# Nanobody variants against a proteic killer suppression protein

The target was the proteic killer suppression protein from Betaproteobacteria.

Target sequence: MIKSFRHKGLQAFFELGTKAGIQAAHAPKLARQLARLDQAQQPQDMNLPGWGLHSLQGNLNGYWSVSVNGNWRMTFTFEGLDAVLVDYQDYH

Starting nanobody, numbered sequentially along the chain: QLQLVESGGGLVQAGGSLRLSCTASGSMYPAGWFRQGPGKEREFVAYISRDGTDTYYADSVKGRFTISRDNAKNTLYLQMNSLKSEDTAVYYCAASIGRRLSDLVWGKGTRVTVSS

Here is the predicted structure of the unmutated complex.
């Protein structure tokens, strides 16, 4: 299950369906990725075609990334079976 | 099942303040306020998490409006300060009934008119 968000606009999208805090064009893919992440028990459950799952390094060691669109990523880590600190960012 | 009733709307002068309430017939989940101005589509105003620890605001109201909740009273609030004519709208509360995005319950709305 998803237990926490770093990005509050993404949290509002997940919990209330508002697109005000995200790019509207990303909404369909973000909805699919969030639905999958909420059912996930480990990062590898996010390894779907076209999502580009990979682990992050350096000061983000222990975090994982999937591609939303273009340079935009959804990032997360796990505490046990739960996804935490879910974020949504433009990576140049 | 879950029923939401908004109150507190009315006529107020620009620069004034108004507090909206939304009373639920049972426990509310994550909740928010939306509004629909004359001839416009309904737009997001504010979001609050179930336990009240996380909030998110539309840019147009940030710094002027405050969402809050009292879970003991099953009540959601919107404190509106520094009101502008652009804030004139019917205000709706909405609450999630589960984790799925399509599971929103809506109130019937309360009208706010901001006069210059």
């Amino acid at each position: 299950m998803i237990k926490s968000f770093r990005h509050k606009g993404l949290q509002a999208f997940f919990e209330l369906g508002t697109k005000a805090g995200i790019q509207a064009a990303h909404a369909p893919k973000l909805a699919r990725q969030l639905a999958r992440l909420d059912q996930a028990q480990q990062p590898q459950d996010m390894n779907l075609p076209g999502w580009g799952l990979h682990s992050l390094q350096g000061n983000l060691n222990g975090y994982w990334s999937v591609s939303v669109n273009g340079n935009w990523r959804m990032t997360f880590t796990f505490e046990g079976l739960d996804a935490v600190l879910v974020d949504y960012q433009d990576y140049h | 099942q879950l029923q939401l009733v908004e109150s507190g709307g009315g006529l107020v002068q620009a620069g004034g303040s108004l507090r909206l309430s939304c009373t639920a017939s049972g426990s509310m989940y994550p909740a928010g306020w939306f509004r629909q101005g004359p001839g416009k589509e309904r737009e997001f105003v504010a979001y609050i998490s179930r336990d009240g620890t996380d909030t998110y605001y539309a840019d147009s109201v940030k710094g002027r409006f405050t969402i809050s909740r009292d879970n003991a009273k099953n009540t959601l609030y919107l404190q509106m300060n520094s009101l502008k004519s652009e804030d004139t709208a019917v205000y709706y509360c909405a609450a999630s009934i589960g984790r799925r995005l399509s599971d929103l319950v809506w109130g019937k709305g309360t009208r706010v008119t901001v006069s210059s």

All structures and binding effects described here were computed by a prediction model, and none was measured at the bench.

## Step 1: Ala31Leu

With Ala31Leu, predicted binding improved, and the variant became the incumbent. The binder's alanine had only grazed target Leu16, whereas leucine packed against both Glu15 and Leu16 on a target helix. Binder Arg50 also gained a salt bridge to Glu15, while binder Pro30 lost its packing there. The longer hydrophobic side chain probably helped by covering surface beyond a methyl group's reach.

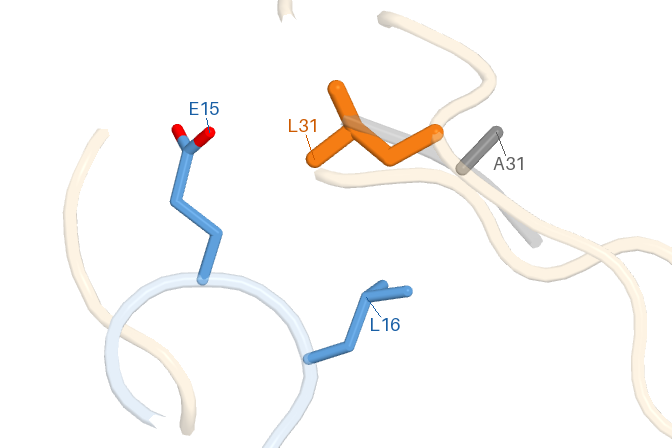
Ala31Leu, with the old side chain in gray, the new one in orange, and target Glu15 and Leu16 in blue. Each close-up shows one of several predicted models, with close polar atoms joined by dashes; the discussion ignores those that don't recur across predictions.

## Step 2: Asp54Glu

Versus the incumbent, Asp54Glu was predicted to bind worse and was set aside. Both acids packed against target Lys8 and Gln11 and formed a salt bridge with Lys8, but only aspartate hydrogen-bonded to Gln11. Since the charge was preserved, the extra methylene likely left the carboxylate poorly placed to serve both partners.

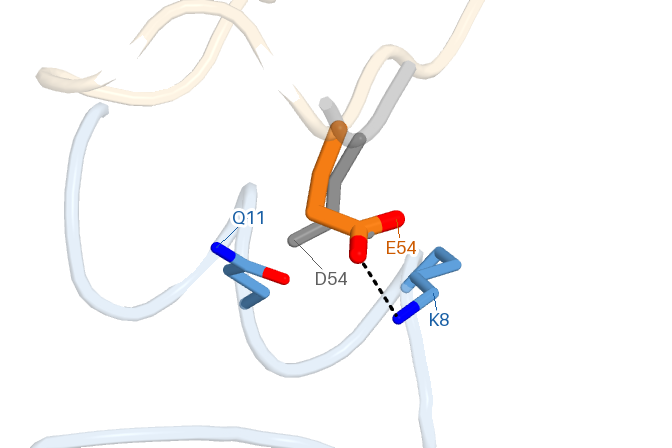
Asp54Glu beside target Lys8 and Gln11.

## Step 3: Leu101Val

For modelled binding, Leu101Val was essentially inconsequential, so leucine stayed. In the incumbent, binder Leu101 only skimmed the target from Phe13 through Gly17, and the shorter valine settled against Gly17. A side chain so loosely engaged presumably had little to lose by shrinking.

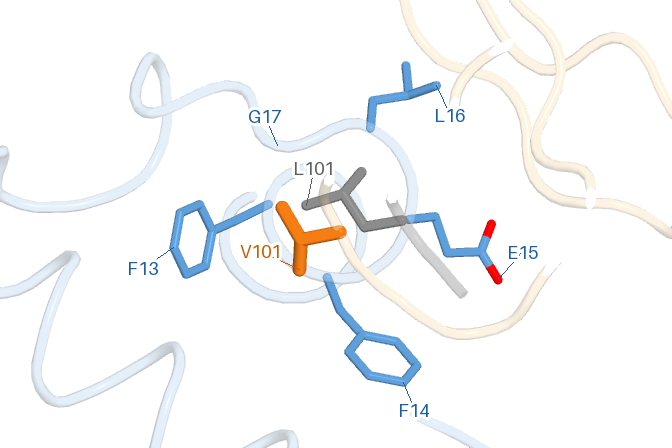
Leu101Val with target Phe13 through Gly17.

## Step 4: Leu101Asn

Following Leu101Asn, computed binding was about the same, and the incumbent stood. Asparagine hydrogen-bonded to the backbone of target Phe13 and Phe14 and lay against Phe14, Glu15 and Leu16. These added contacts brought no clear benefit, perhaps because they only repaid the cost of taking an amide out of water.

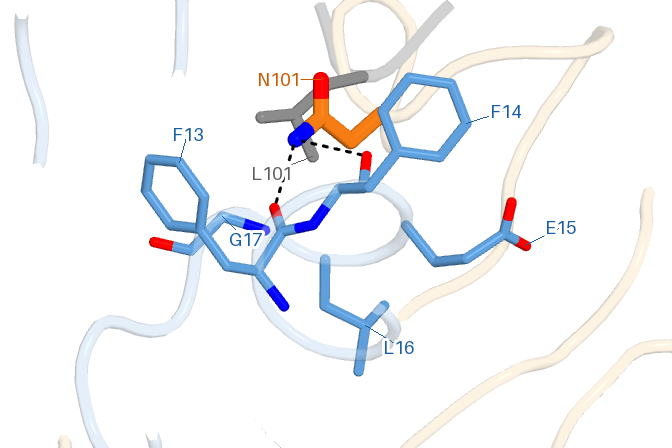
Leu101Asn with target Phe13 through Gly17.

## Step 5: Gly32Ile, Arg50His and Thr55Tyr

Compared with the incumbent, the binder carrying Gly32Ile, Arg50His and Thr55Tyr showed a large loss of predicted affinity and was dropped. Beforehand, binder Arg50 had paired with target Glu15, while Gly32 and Thr55 had brushed target Leu16 and Lys8, respectively. The variant could not be placed reliably on the target, so its contacts were unknown. Added bulk or a lost charge could have contributed, but no single substitution could be blamed.

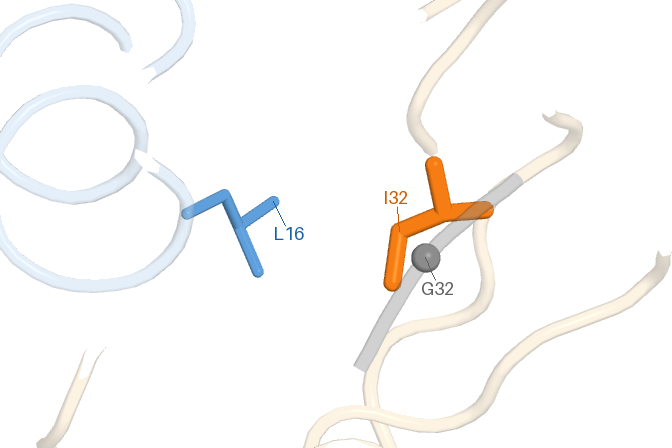
Gly32Ile near target Leu16.

## Step 6: Arg100Gly

By the model's reckoning, the Arg100Gly variant was a stronger binder, and it became the incumbent. Neither residue did much directly: arginine had grazed target Gln39, and glycine grazed Phe14. The gains appeared next door, where binder Leu101 made a backbone-to-backbone hydrogen bond with target Phe14 and packed against target Leu34. Glycine's conformational freedom plausibly let the loop seat its neighbour more closely.

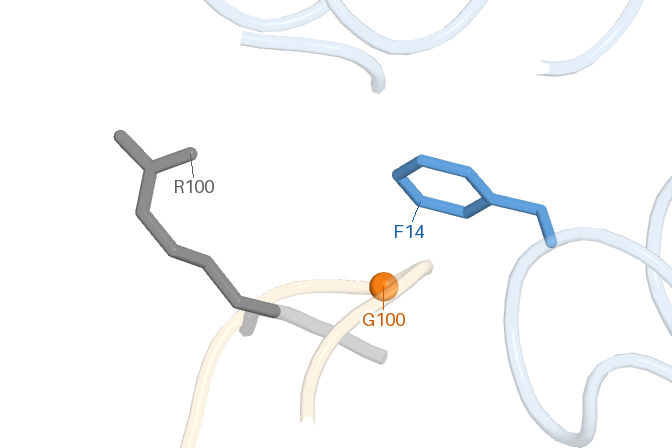
Arg100Gly near target Phe14, with the old binder laid onto the new pose.

## Step 7: Leu31Ala, Ser96Arg and Ile97Thr

With Leu31Ala, Ser96Arg and Ile97Thr, predicted binding weakened sharply, and none was kept. Binder position 31 gave up its packing against target Glu15 and Leu16. Arg96, unlike the serine, reached both and hydrogen-bonded to the Glu15 backbone, while position 97 made no lasting contact before or after.

Elsewhere in the binder, Pro30 regained Glu15, but Arg50 lost its salt bridge, and Leu101 lost its hydrogen bond to target Phe14 and its packing against Leu34. Those losses may have outweighed the gains, although the substitutions' separate effects were unresolved.

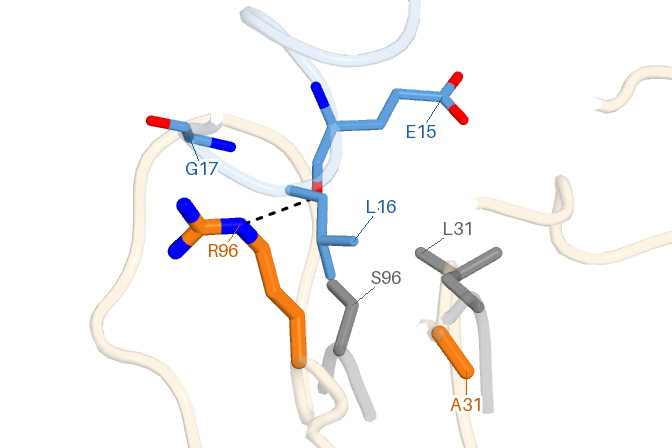
Ser96Arg and Leu31Ala with target Glu15, Leu16 and Gly17.

## Step 8: Arg99Leu

Against the incumbent, Arg99Leu bound worse in the model and was discarded. Binder Arg99 had rested on target Met1, hydrogen-bonded to the Ile2 backbone and formed a salt bridge with Asp38. Leucine kept only a glancing touch on Met1. The cost could have come from losing those contacts or from placing a greasy side chain near a carboxylate and polar backbone.

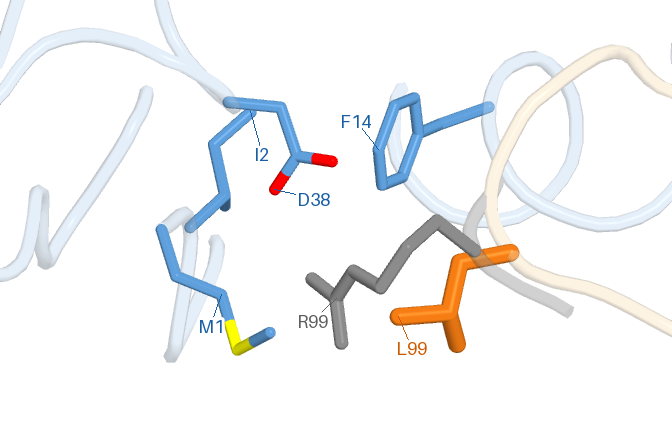
Arg99Leu among target Met1, Ile2, Phe14 and Asp38.

## Step 9: Gly100Thr

For predicted binding, Gly100Thr was harmful, so glycine remained. Threonine had no persistent target contact, where glycine had brushed Phe14. Binder Tyr47 gained a hydrogen bond to target Glu15, but Leu101 lost the Phe14 backbone bond and Leu34 packing that had arrived with glycine. With both arginine and threonine faring worse, position 100 seemed to matter through the loop shape it allowed.

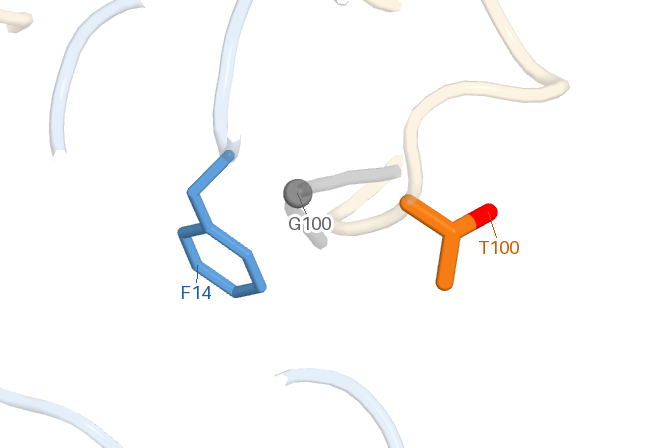
Gly100Thr near target Phe14.

## Step 10: Asp54Arg, Arg99Met and Leu104Asn

Following Asp54Arg, Arg99Met and Leu104Asn, computed binding was greatly reduced, and the incumbent was retained. The original residues had engaged separate patches of the target: Asp54 at Lys8 and Gln11, Arg99 at Met1, Ile2 and Asp38, and Leu104 at Leu16. No trustworthy arrangement emerged for the variant. Charge repulsion at Lys8 and poorer hydrophobic cover for Leu16 were plausible causes, but neither was isolated.

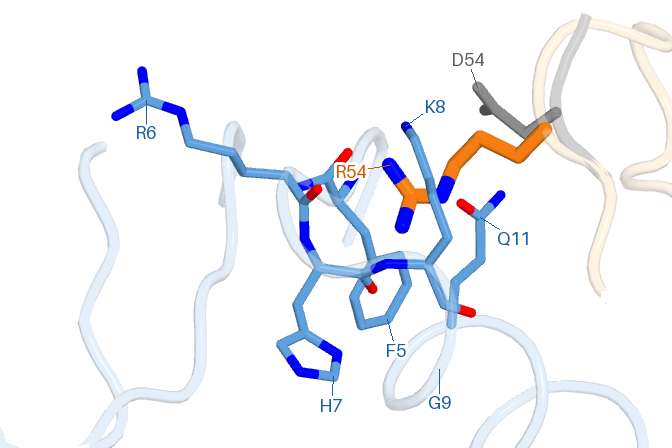
Asp54Arg with target Phe5 through Gly9 and Gln11, the variant laid onto the earlier design's pose.

## Step 11: Tyr56Val

Relative to the incumbent, the binder carrying Tyr56Val lost predicted affinity and was not kept. The tyrosine had spanned target Lys8, Gly9 and Ala12 in the helix and Ala20 and Gly21 in the following loop. Valine reached only Lys8 and Ala12, and binder Asp54 let go of target Gln11. New contacts from binder Tyr47 to Glu15 and Arg99 to Asp38 did not compensate. A patch rich in glycine and alanine probably suited a broad, flat ring.

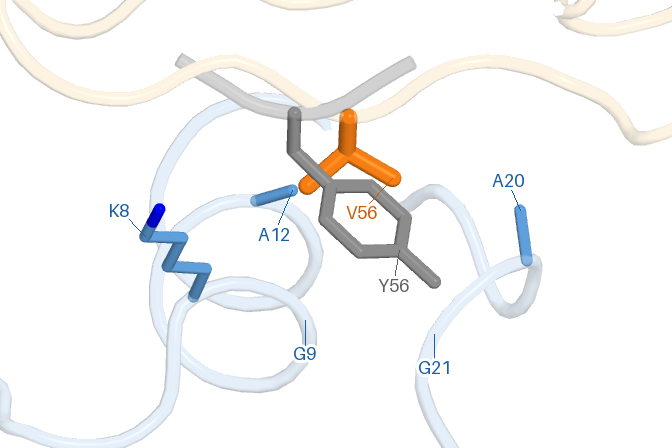
Tyr56Val with target Lys8, Gly9, Ala12, Ala20 and Gly21.

## Step 12: Arg50Gly, Asp54Leu and Tyr56Phe

The model rated the variant with Arg50Gly, Asp54Leu and Tyr56Phe a far weaker binder, leaving the incumbent in place. Phenylalanine preserved the tyrosine's packing, and binder Tyr47 gained a hydrogen bond to target Glu15. However, Gly50 lost the salt bridge to Glu15, and Leu54, though still against target Lys8 and Gln11, could make neither the salt bridge nor the hydrogen bond. The polar losses looked the likelier cause, though the substitutions came together.

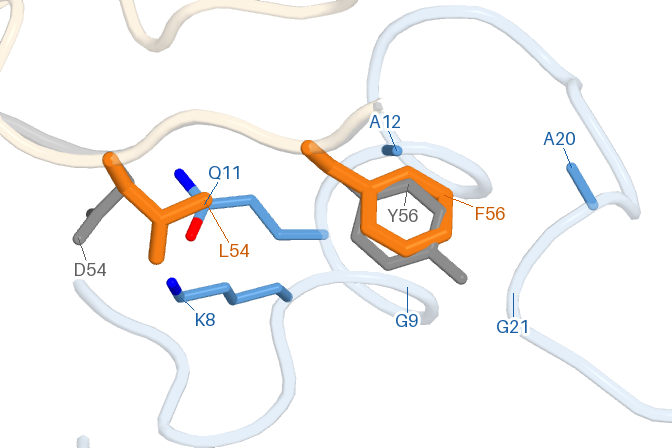
Tyr56Phe and Asp54Leu with target Lys8, Gly9, Gln11, Ala12, Ala20 and Gly21.

## Step 13: Arg99Ser

With Arg99Ser, predicted binding held roughly steady, and arginine stayed. Serine gave up the contacts with target Met1 and Ile2 and merely brushed Asp38. The arginine's interactions therefore appeared dispensable, suggesting that leucine's earlier penalty reflected its hydrophobicity or shape more than the missing salt bridge.

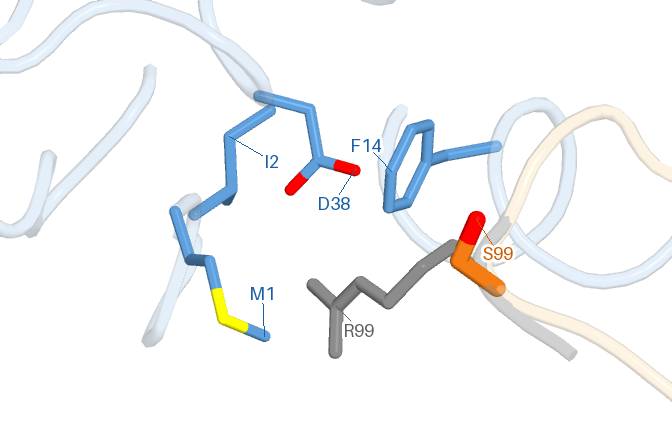
Arg99Ser among target Met1, Ile2, Phe14 and Asp38.

## Step 14: Pro30Ala, Leu31Ala and Leu101Phe

Versus the incumbent, the combination of Pro30Ala, Leu31Ala and Leu101Phe was predicted to bind better, and all were carried forward. Like the leucine, binder Phe101 packed against target Phe14, Ala31 and Leu34 and held the backbone bond to Phe14, but it exchanged target Ala35 for Phe13.

Binder Ala30 met target Glu15, which proline had no longer reached, and Tyr47 gained a hydrogen bond there. In return, binder position 31 kept only a light touch on Leu16, Arg50 lost its salt bridge, and Tyr56 left target Ala20. Aromatic packing offered an attractive explanation for the net gain, but this step could not apportion the credit.

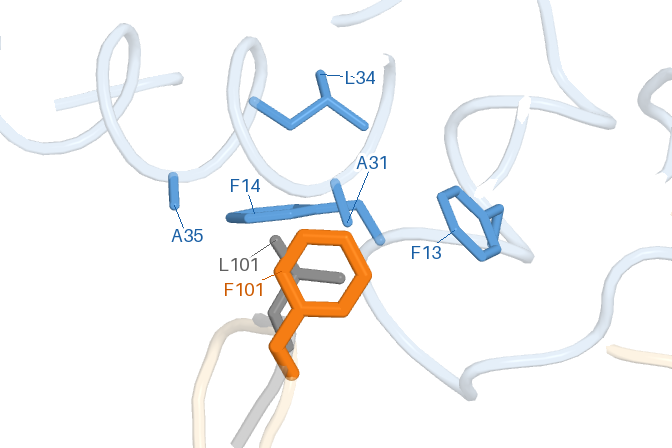
Leu101Phe with target Phe13, Phe14, Ala31, Leu34 and Ala35.

## Step 15: Phe101Gly

For modelled binding, Phe101Gly was detrimental, and phenylalanine was retained. Glycine preserved the backbone hydrogen bond to target Phe14 but lost all packing against target Phe13, Phe14, Ala31 and Leu34. This separated side chain from backbone and suggested that covering this hydrophobic patch mattered in itself.

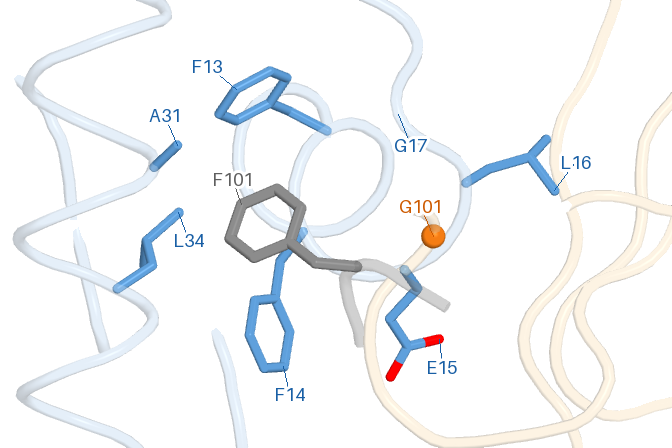
Phe101Gly with target Phe13 through Gly17, Ala31 and Leu34.

## Step 16: Tyr47Leu

Following Tyr47Leu, predicted binding was reduced, so tyrosine stayed. It had hydrogen-bonded to target Gln11 and Glu15 while packing against both, along with Ala12 and Leu16. Leucine kept only Ala12 and Leu16. Binder Phe34 also lost its packing against Leu16, as did Asp54 against Lys8. This partly polar, partly hydrophobic helix face apparently suited a ring bearing a hydroxyl.

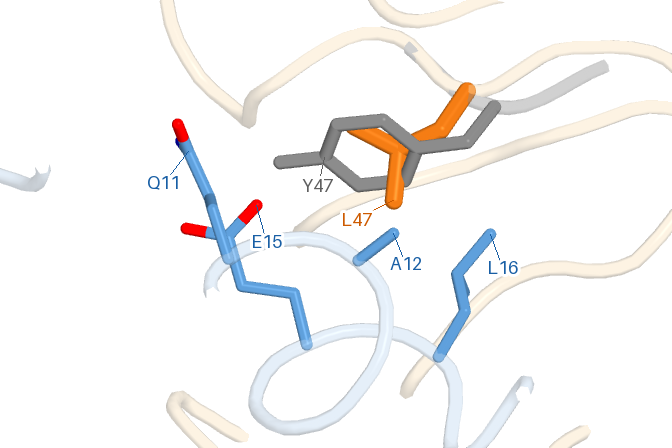
Tyr47Leu with target Gln11, Ala12, Glu15 and Leu16.

## Step 17: Ala31Trp

Compared with the incumbent, the binder carrying Ala31Trp showed lower computed affinity and was set aside. Despite its size, tryptophan only grazed target Leu16, as alanine had, and binder Ser96 gained a hydrogen bond to the target's Glu15 backbone. The contacts did not explain the decline.

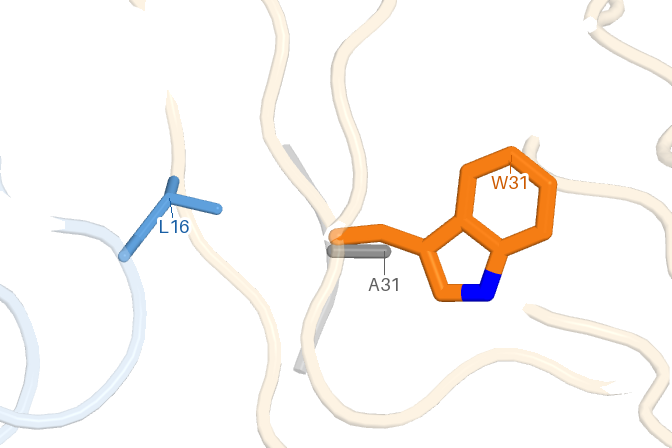
Binder Ala31Trp near target Leu16.

## Step 18: Phe101Lys

By the model's estimate, the Phe101Lys variant was a weaker binder, and the incumbent stood. Lysine made no stable target contact, forfeiting both the ring's packing and the backbone bond to Phe14. Its charged tip presumably preferred solvent to the target's hydrophobic patch.

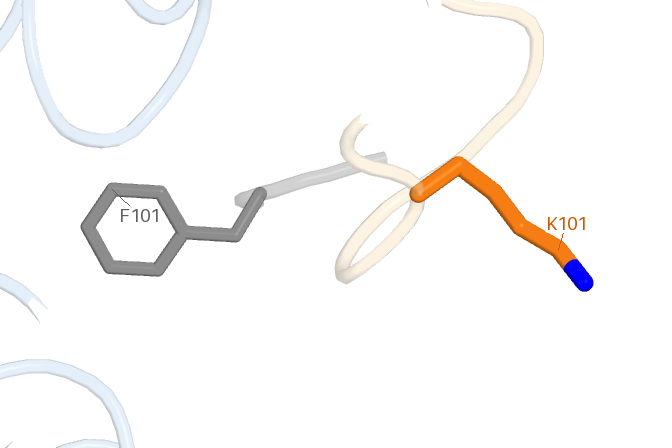
Phe101Lys, with the old binder laid onto the new pose.

## The best design and what the predictions favor

The design from step 14 ranked highest, with far better predicted binding than the start. It differed by Pro30Ala, Arg100Gly and Leu101Phe, position 31 having returned to alanine.

Final sequence: QLQLVESGGGLVQAGGSLRLSCTASGSMYAAGWFRQGPGKEREFVAYISRDGTDTYYADSVKGRFTISRDNAKNTLYLQMNSLKSEDTAVYYCAASIGRGFSDLVWGKGTRVTVSS

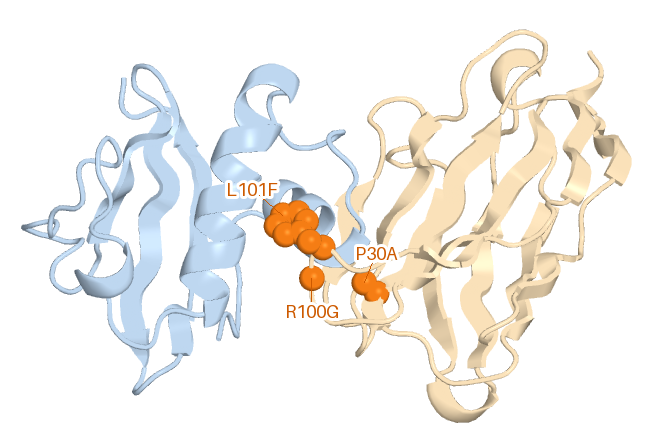
The final complex, with the target in pale blue, the binder in pale orange and side chains that differ from the start as orange spheres.

The predictions favor a binder that covers the target helix from Lys8 to Leu16 and the adjoining hydrophobic patch. Along the helix, they favor a short acid at binder position 54 for Lys8 and Gln11, tyrosine at 47 for Gln11 and Glu15, and an aromatic ring at 56 over Gly9, Ala12 and Gly21. For the patch of target Phe13, Phe14, Ala31 and Leu34, they favor phenylalanine at 101, preceded by glycine at 100.

Binder Phe34 and Leu104 against target Leu16, Phe44 against Thr18 and Ala20, and Ala30 against Glu15 add further packing, though none was varied alone. Position 99, near target Asp38, accepts arginine or serine.

In the binder, the predictions argue against lengthening the acid at 54, trading the rings at 47 or 56 for smaller aliphatic groups, and giving up glycine at 100. They also disfavor tryptophan at 31, leucine at 99, and glycine or lysine at 101.